The target was a SirA family protein from Ferroglobus.

Target sequence: MEADKILDLSGEVCPVTAIKTRAEFNKLREGETLKVVFTSKKSAESVAAEFRKNLVKAYVDGNKYVLILKR

Starting antibody Fv, with heavy (HC) and light (LC) chains each numbered sequentially: VH: EVQLVESGGGLVQPGGSLRLSCAASGFTISSYAMHWVRQAPGKGLEWVASISTGSGSISYADSVKGRFTISADTSKNTAYLQMNSLRAEDTAVYYCARGLGTASDDSNSGFAYWGQGTLVTVSS VL: DIQMTQSPSSLSASVGDRVTITCRASQSIDSGVAWYQQKPGKAPKLLIYSDFLLQSGVPSRFSGSRSGTDFTLTISSLQPEDFATYYCQQSDSYPITFGQGTKVEIK

Folding the sequences together gives this model.
């Protein structure tokens, strides 16, 4: 699944992952999508919970957790 | 170690009553939502009732409203399901379960902790 | 109420096969979907929570995903111990609902 913008947070942990996701999400125009990539399960879980209302896709790709968020 | 142990199942005639208990250990039930899920023989899983012991929020499946009452006693760390006006279709194994999240997260996460179940048979 | 329509109702597969089970929610849901494995005479066992997160102690051959209102459970290489019935669950809103179940049989 492609998204309008990509934020790769591989190697990052909370709270940096949440802070960066919020910053990039707030830059989106209405209807735009952001792909966020994590290697931390806890970060992916926390961000998925925070952005639950905007979460349109979630999956695992190898050792990476992927979320697609829509503004 | 989180553990849930159901008890109180048995054979009862239609129209009868039973009280199921779910004794919890390894966590404090006041911090979590507790759930009852039943499974009729050879059938799928059916949610029955939930209680968020922190908020006091209670929900029931339509099939049991007015007949079943979920409650909790935090001093005994135990949840209960009072089942009145029992019908043949209530025959099932009754599980209690707890989610992964806290009571404030009662609308998400799966049920990670289940008891072994207690059988309720409603038959003449 | 949110209905979870699970498919297929049963399937037969060989050891080593890739198996995919799908649940479709009757409306958009915000909270995560869970997947359970149940063997005869046992309580359900949580495999996947929050759509895609693997529960502790569950083998990595199990994975979950969400796309819109479609939710999948995938077993990348079916093992003999994976003979079981699988259920999806939503808890976004009451009443909490489960899919009807998928019985996986090993050929």
């Amino acid at each position: 699944m492609e998204a309008d913008k990509i934020l790769d947070l591989s190697g990052e942990v909370c709270p940096v992952t949440a802070i960066k996701t919020r910053a990039e999400f707030n830059k989106l125009r209405e209807g735009e999508t952001l792909k966020v990539v994590f290697t931390s399960k806890k970060s992916a879980e926390s961000v998925a919970a925070e952005f639950r209302k905007n979460l349109v896709k979630a999956y695992v790709d190898g050792n990476k957790y992927v979320l697609i968020l829509k503004r | 170690e989180v553990q849930l142990v159901e008890s109180g199942g048995g054979l009862v005639q239609p129209g009868g009553s039973l009280r199921l208990s779910c004794a919890a250990s390894g966590f404090t039930i006041s911090s979590y939502a507790m759930h009852w899920v039943r499974q009729a023989p050879g059938k799928g899983l059916e949610w029955v009732a939930s209680i968020s012991t922190g908020s006091g929020s209670i929900s029931y499946a339509d099939s049991v409203k007015g007949r079943f009452t979920i409650s909790a006693d935090t001093s005994k760390n135990t949840a209960y399901l009072q089942m009145n006006s029992l019908r043949a279709e209530d025959t099932a194994v009754y599980y209690c379960a707890r989610g992964l999240g806290t009571a404030s997260d009662d609308s998400n996460s799966g049920f990670a902790y289940w008891g072994q179940g207690t059988l309720v048979t409603v038959s003449s | 109420d949110i209905q979870m329509t699970q498919s297929p109702s049963s399937l037969s597969a060989s050891v080593g096969d890739r198996v995919t089970i799908t649940c479709r929610a009757s409306q958009s849901i915000d909270s995560g979907v869970a997947w359970y494995q149940q063997k005869p005479g046992k309580a359900p066992k949580l495999l996947i929570y929050s759509d895609f997160l693997l529960q502790s102690g569950v083998p990595s051959r199990f994975s979950g995903s969400r796309s819109g209102t479609d939710f999948t459970l995938t077993i990348s290489s079916l093992q003999p111990e994976d003979f079981a019935t699988y259920y999806c669950q939503q808890s976004d809103s009451y009443p909490i609902t489960f899919g009807q179940g998928t019985k996986v049989e090993i050929k």

All structures and outcomes below are a model's predictions, not laboratory measurements.

## Step 1: LC G32L/Y49M

LC Gly32, in CDR-L1, only grazed target Arg52, while the framework residue LC Tyr49 lay against target Lys41 and Glu45 and hydrogen-bonded to the glutamate. With leucine and methionine in their places, the variant was predicted to bind far worse than the starting design, which remained the current lead. No reliable binding pose emerged. Methionine cannot reproduce the hydroxyl's hydrogen bond, and leucine adds bulk where there was no side chain, so either mutation could have been responsible.

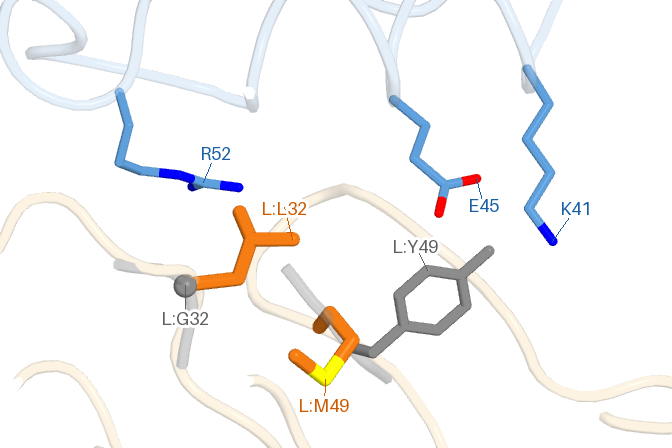
LC G32L/Y49M overlaid on the earlier pose, with old side chains in gray, new ones in orange and target Lys41, Glu45 and Arg52 in blue. Here and below, any dashes link polar atoms that lie close in one sampled model; the description keeps to bonds found in a majority of the models.

## Step 2: LC L53Y

Tyrosine replaced LC Leu53, a CDR-L2 residue that touched Lys41 and Glu45 on a target helix and Tyr65 on a target strand. By the model, this variant was much less likely to bind. Its placement on the target was uncertain. A longer side chain ending in a hydroxyl may have fitted poorly between helix and strand.

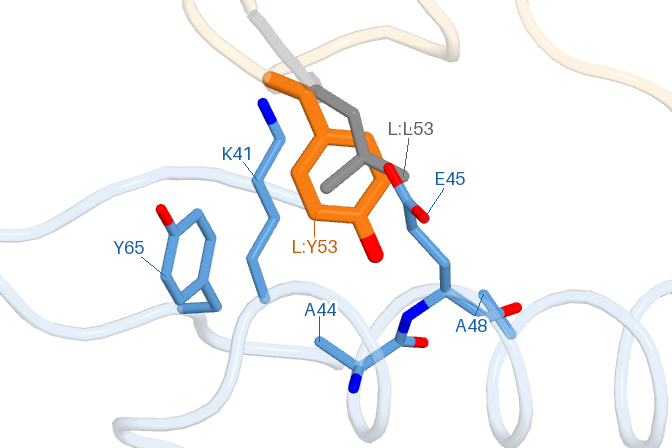
LC L53Y with target Lys41, Ala44, Glu45, Ala48 and Tyr65.

## Step 3: LC S31G/L53G

Glycine was substituted for both LC Ser31, which brushed target Arg52 from CDR-L1, and LC Leu53, which rested on target Lys41, Glu45 and Tyr65. Predicted binding was far worse, and the model settled on no pose. Losing the leucine's nonpolar surface was a plausible cause, although the two glycines could also have loosened their loops.

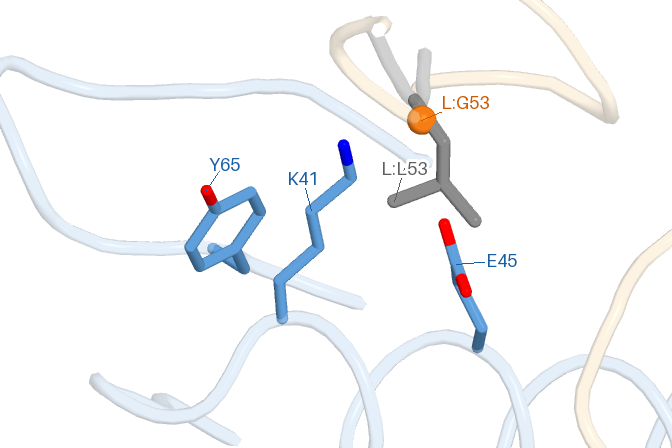
LC L53G with target Lys41, Glu45 and Tyr65.

## Step 4: HC A103T

HC Ala103, in CDR-H3, had no consistent contact with the target and was mutated to threonine. The variant was predicted to bind about as well as the current lead, and the mutation was not kept. Threonine made no lasting contact either, which probably explained why its extra bulk and hydroxyl mattered so little.

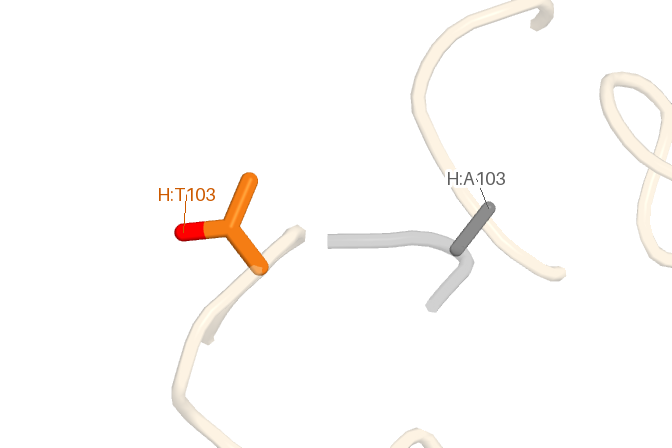
HC A103T, with the earlier binder overlaid on the new pose and no target residue near enough to show.

## Step 5: LC F52Y

This mutation added a hydroxyl to LC Phe52 in CDR-L2, whose ring sat among the target's helical Ala44 and Ala48 and its strand residues Ala58, Tyr59, Tyr65 and Leu67. That small addition made the design far less likely to bind, by the model. No dependable pose was found. The patch is largely nonpolar, so the hydroxyl may have lacked either room or a hydrogen-bonding partner to repay the cost of shedding water.

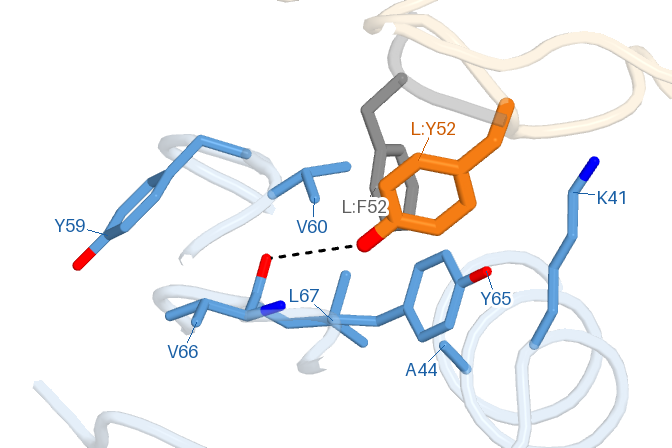
LC F52Y amid target residues including Ala44, Tyr59, Val60, Tyr65 and Leu67.

## Step 6: LC G32D/F52Y

The same tyrosine was paired with aspartate in place of LC Gly32. The glycine had skimmed target Arg52, and LC Phe52 had occupied the nonpolar patch around target Ala58 and Leu67. The pair was predicted to bind far worse and could not be placed with confidence. Aspartate can attract arginine, but any such benefit evidently did not rescue a design carrying the tyrosine.

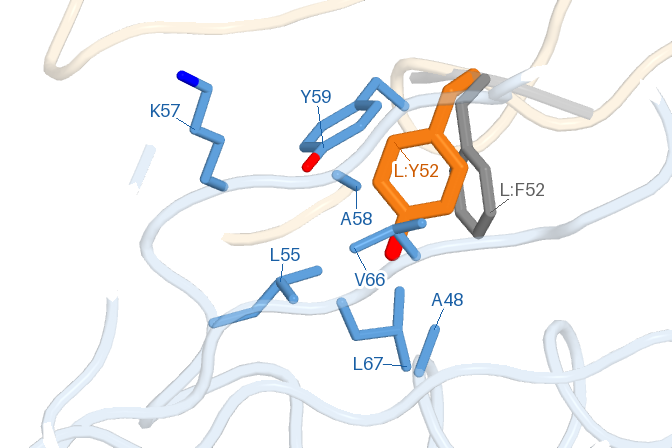
LC F52Y overlaid on the earlier pose, near target Ala48, Ala58, Tyr59 and Leu67.

## Step 7: LC F52N/L54E

Asparagine replaced LC Phe52 on the nonpolar patch, and glutamate replaced LC Leu54, whose backbone hydrogen-bonded to target Lys41. The model rated binding as much less likely and gave no clear pose. A small polar amide would probably cover the patch poorly. The backbone bond did not in principle require leucine, but the glutamate's own effect could not be separated.

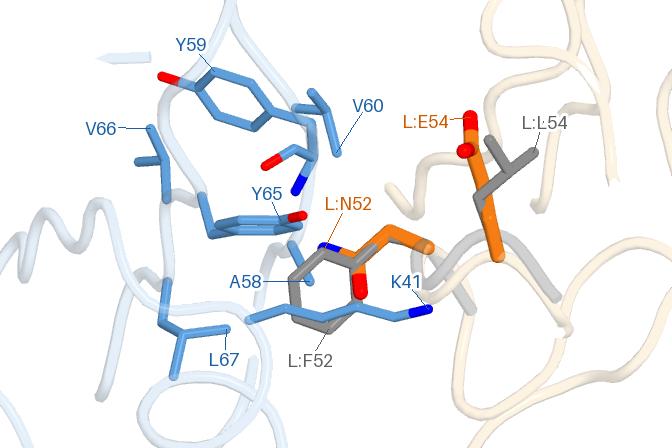
LC F52N/L54E overlaid on the earlier pose, near target Lys41, Ala58, Tyr59 and Tyr65.

## Step 8: LC S31W/F52T

LC Ser31, at the fringe of target Arg52, became tryptophan, and LC Phe52, which spanned the target's helix and strands, became threonine. This variant was predicted to bind much worse than the current lead. Its contacts were unresolved. Threonine may have been too small and polar to stand in for the ring, and tryptophan may have crowded the edge of the interface.

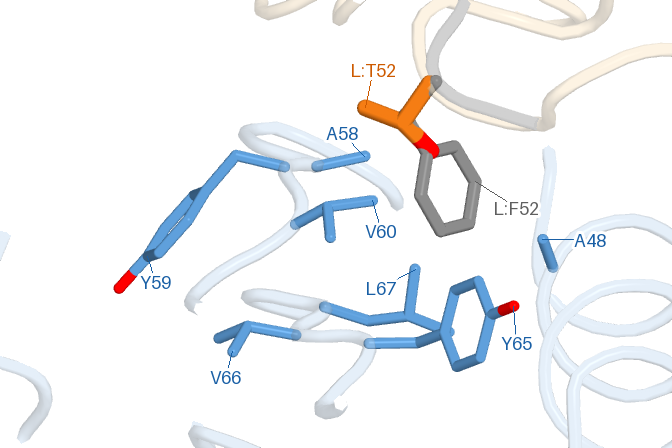
LC F52T overlaid on the earlier pose, near target Ala48, Ala58, Tyr59, Tyr65 and Leu67.

## Step 9: LC S31A/D51W

Alanine replaced LC Ser31, and tryptophan replaced LC Asp51 in CDR-L2. The original residues made only glancing contact with target Arg52 and Leu55, respectively. Binding became far less likely, by the model, with no trustworthy pose. Such light contacts did not explain so large a drop, though exchanging a small charged residue for a bulky ring beside LC Phe52 might have disturbed the loop.

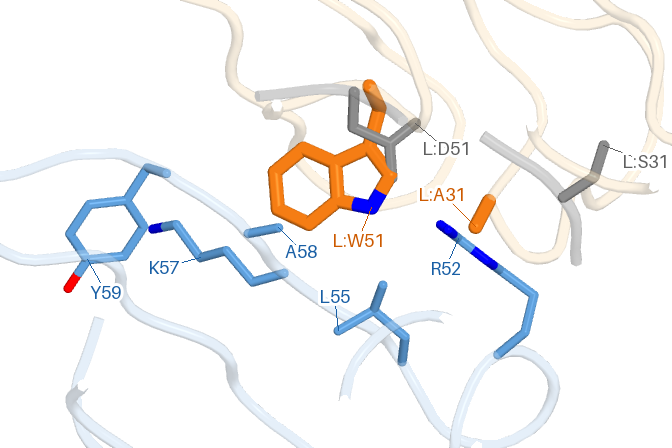
LC S31A/D51W overlaid on the earlier pose, near target Arg52, Leu55 and Lys57.

## Step 10: LC Y49K

LC Tyr49, which leaned on target Lys41 and hydrogen-bonded to target Glu45, was changed to lysine alone. The result was predicted to bind far worse, and no pose was well supported. Although lysine could in principle pair with the glutamate, it would also bring a positive charge near target Lys41 and give up the ring's flat packing surface.

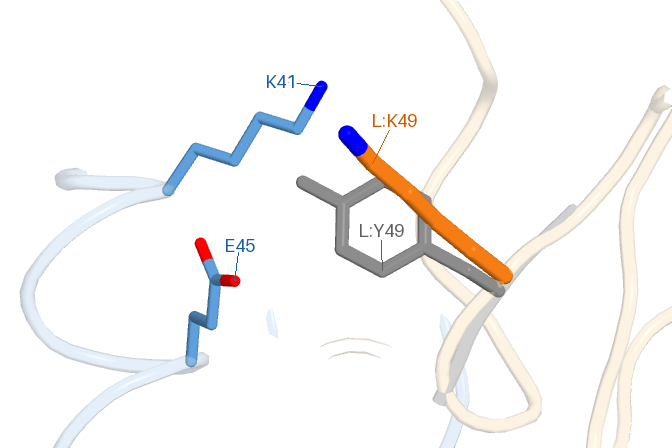
LC Y49K with target Lys41 and Glu45.

## Step 11: LC Y49V

Valine was next tried in place of LC Tyr49, opposite target Lys41 and Glu45. By the model, the variant was much less likely to bind, leaving the starting design as the current lead. The complex was again poorly defined. Valine is short and has no side-chain hydrogen bond donor; together with the lysine result, this suggested that the site favored tyrosine's combination of reach, ring and hydroxyl.

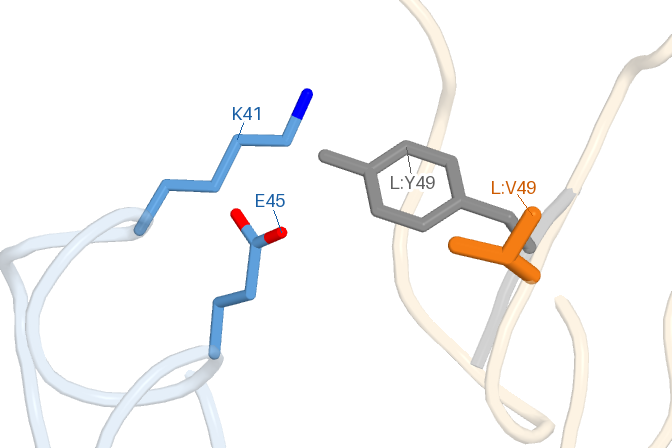
LC Y49V overlaid on the earlier pose, near target Lys41 and Glu45.

## Step 12: LC D30G

LC Asp30, in CDR-L1, lay against target Arg52 and Lys53 and was reduced to glycine. The variant was predicted to bind better and became the current lead. Glycine kept only faint contact with those two residues. In the framework, LC Arg66 gained contact with target Leu55, while LC Ser67 lost its contact with target Lys57. Charge alone would have favored an aspartate beside two basic residues, so the gain may instead have come from a small resettling of the light chain once the side chain was gone.

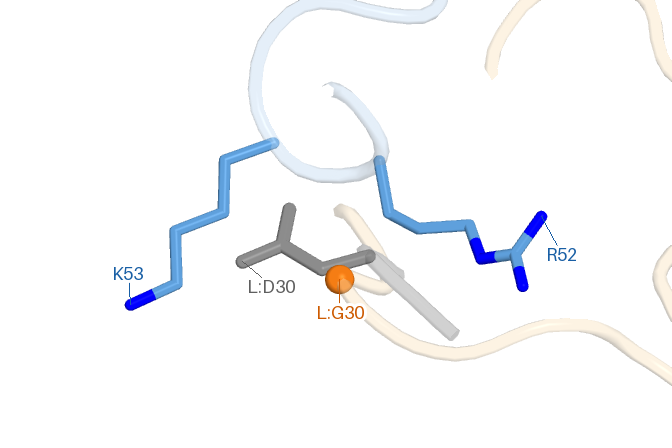
LC D30G with target Arg52 and Lys53.

## Step 13: LC L53F

With LC D30G carried forward, phenylalanine replaced LC Leu53 against target Lys41, Glu45 and Tyr65. The design was predicted to bind worse than the current lead and was set aside. The ring kept the leucine's partners and added target Ala44, and the adjacent LC Phe52 reached target Val60. Meanwhile, target Arg52 lost both a salt bridge to LC Asp51 and a close, like-charge approach to LC Arg66. These mixed changes gave no clear explanation, but two neighboring phenyl rings may have been awkward to accommodate.

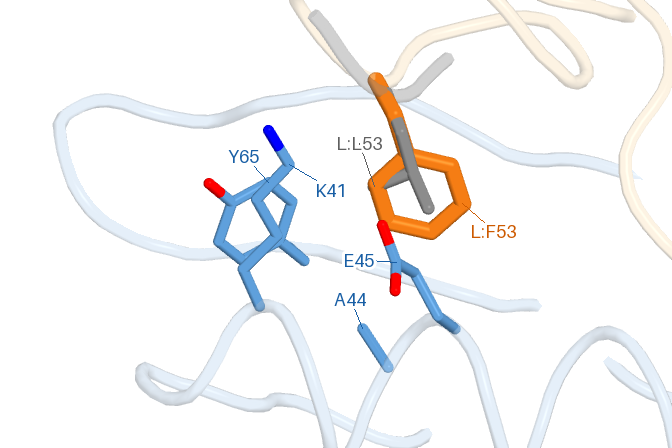
LC L53F with target Lys41, Ala44, Glu45 and Tyr65.

## Step 14: LC F52I/L53F

The same phenylalanine was introduced together with isoleucine at LC position 52. In the current lead, LC Phe52 touched target Ala48, Ala58, Tyr59, Tyr65 and Leu67, and LC Leu53 touched target Lys41, Glu45 and Tyr65. This combination was predicted to bind far better and became the current lead.

LC Ile52 lay along the target strand at Ala58, Tyr59 and Val60, while LC Phe53 covered target Lys41, Ala44, Glu45 and Tyr65. LC Arg66 gained a hydrogen bond to the backbone of target Leu55. Both charge interactions with target Arg52 disappeared as in step 13, so their loss did not account for the difference. The variants from these two steps differed only by LC F52I, which was therefore beneficial alongside LC Phe53, although it was not tested beside leucine. The smaller, still nonpolar isoleucine probably let the ring and the nearby framework seat more comfortably.

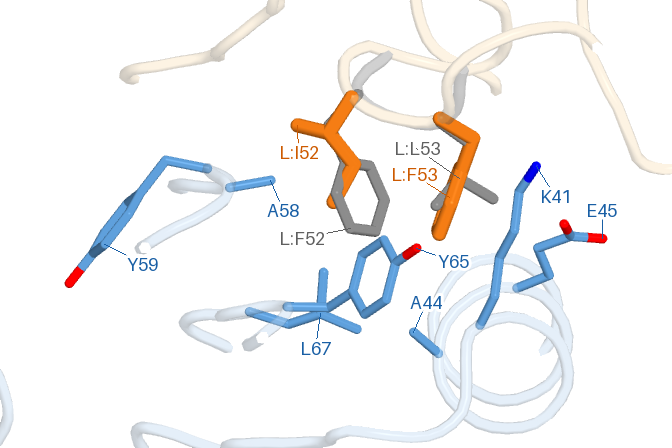
LC F52I/L53F with target Lys41, Ala44, Glu45, Ala58, Tyr59, Tyr65 and Leu67.

## Step 15: LC F53W/L54G

Tryptophan replaced LC Phe53, which contacted target Lys41, Ala44, Glu45 and Tyr65, and glycine replaced LC Leu54, whose backbone bonded to target Lys41. By the model, the variant was far less likely to bind, and it was not retained. The antibody adopted a different pose. LC Trp53 touched target Ala44, Glu45, Ala58, Tyr59, Val60, Tyr65 and Leu67 and hydrogen-bonded to the glutamate, while LC Gly54 formed a main-chain hydrogen bond with target Ala58. The larger ring appeared to take over the site of LC Ile52, perhaps helped by glycine's flexibility, and its broad contacts seemingly did not repay the rearrangement.

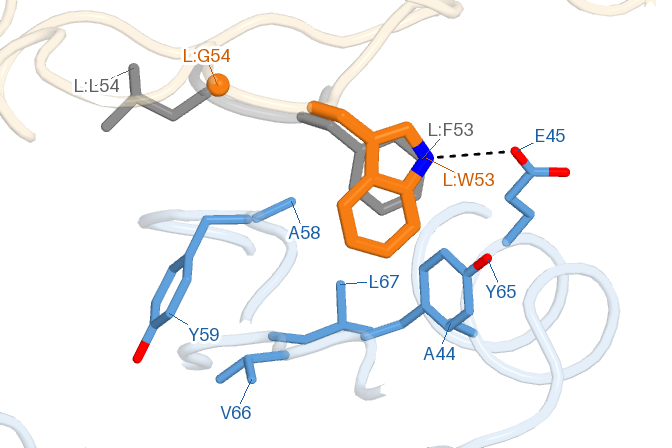
LC F53W/L54G, with the earlier binder overlaid on the new pose, near target Ala44, Glu45, Ala58, Tyr59 and Tyr65.

## Step 16: LC F53V/L54Y

LC Phe53, lodged between the target's helix and its Tyr65, became valine, and LC Leu54, the backbone partner of target Lys41, became tyrosine. The variant was predicted to bind much worse, so the current lead stood. No convincing pose was obtained. Valine was probably too short to bridge helix and strand, although the tyrosine may also have contributed.

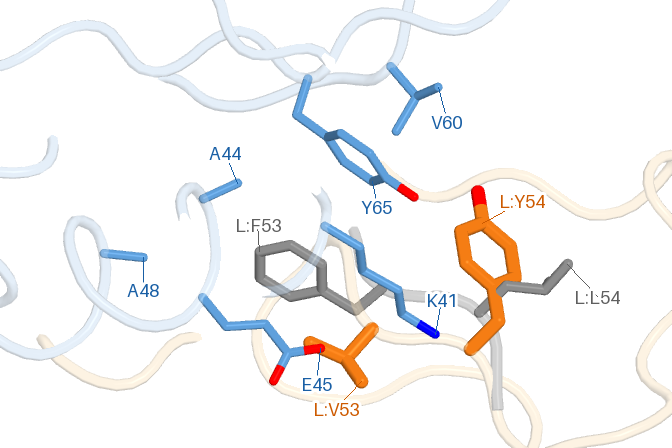
LC F53V/L54Y overlaid on the earlier pose, near target Lys41, Ala44, Glu45 and Tyr65.

## Final design and target preferences

The best design, from step 14, carried LC D30G/F52I/L53F. It had a confidently modelled interface and was predicted to bind far better than the starting design.

Final sequence: VH: EVQLVESGGGLVQPGGSLRLSCAASGFTISSYAMHWVRQAPGKGLEWVASISTGSGSISYADSVKGRFTISADTSKNTAYLQMNSLRAEDTAVYYCARGLGTASDDSNSGFAYWGQGTLVTVSS VL: DIQMTQSPSSLSASVGDRVTITCRASQSIGSGVAWYQQKPGKAPKLLIYSDIFLQSGVPSRFSGSRSGTDFTLTISSLQPEDFATYYCQQSDSYPITFGQGTKVEIK

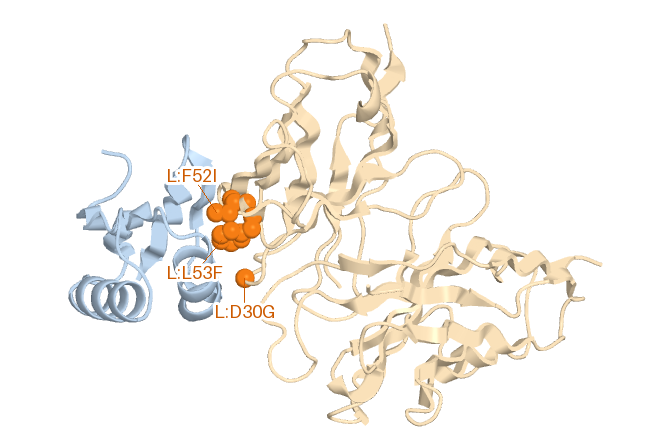
The whole final complex, with the target in pale blue, the binder in pale orange and the side chains changed from the start as orange spheres.

The predictions favored an interface carried by CDR-L2 and the light-chain framework, with a small heavy-chain contribution from HC Ser107 against target Ala49. LC Arg66 and LC Gly68 paired backbone to backbone with target Ala58 and Val56, respectively. LC Arg66 also engaged target Leu55, LC Ser65 rested on target Tyr59, and the backbone of LC Leu54 bonded to target Lys41.

Among the side chains tried, the model preferred tyrosine at LC position 49, to meet target Glu45, and glycine over aspartate at LC position 30. LC positions 52 and 53 were best treated as a nonpolar pair, with isoleucine on the target strand from Ala58 to Val60 and phenylalanine between the target's helix and its Tyr65. The predictions disfavored tyrosine at either position, phenylalanine at both, and the tested replacements of LC Tyr49. Small polar residues at LC position 52, and glycine, valine or tryptophan at LC position 53, also appeared best avoided, although each was seen only alongside another mutation.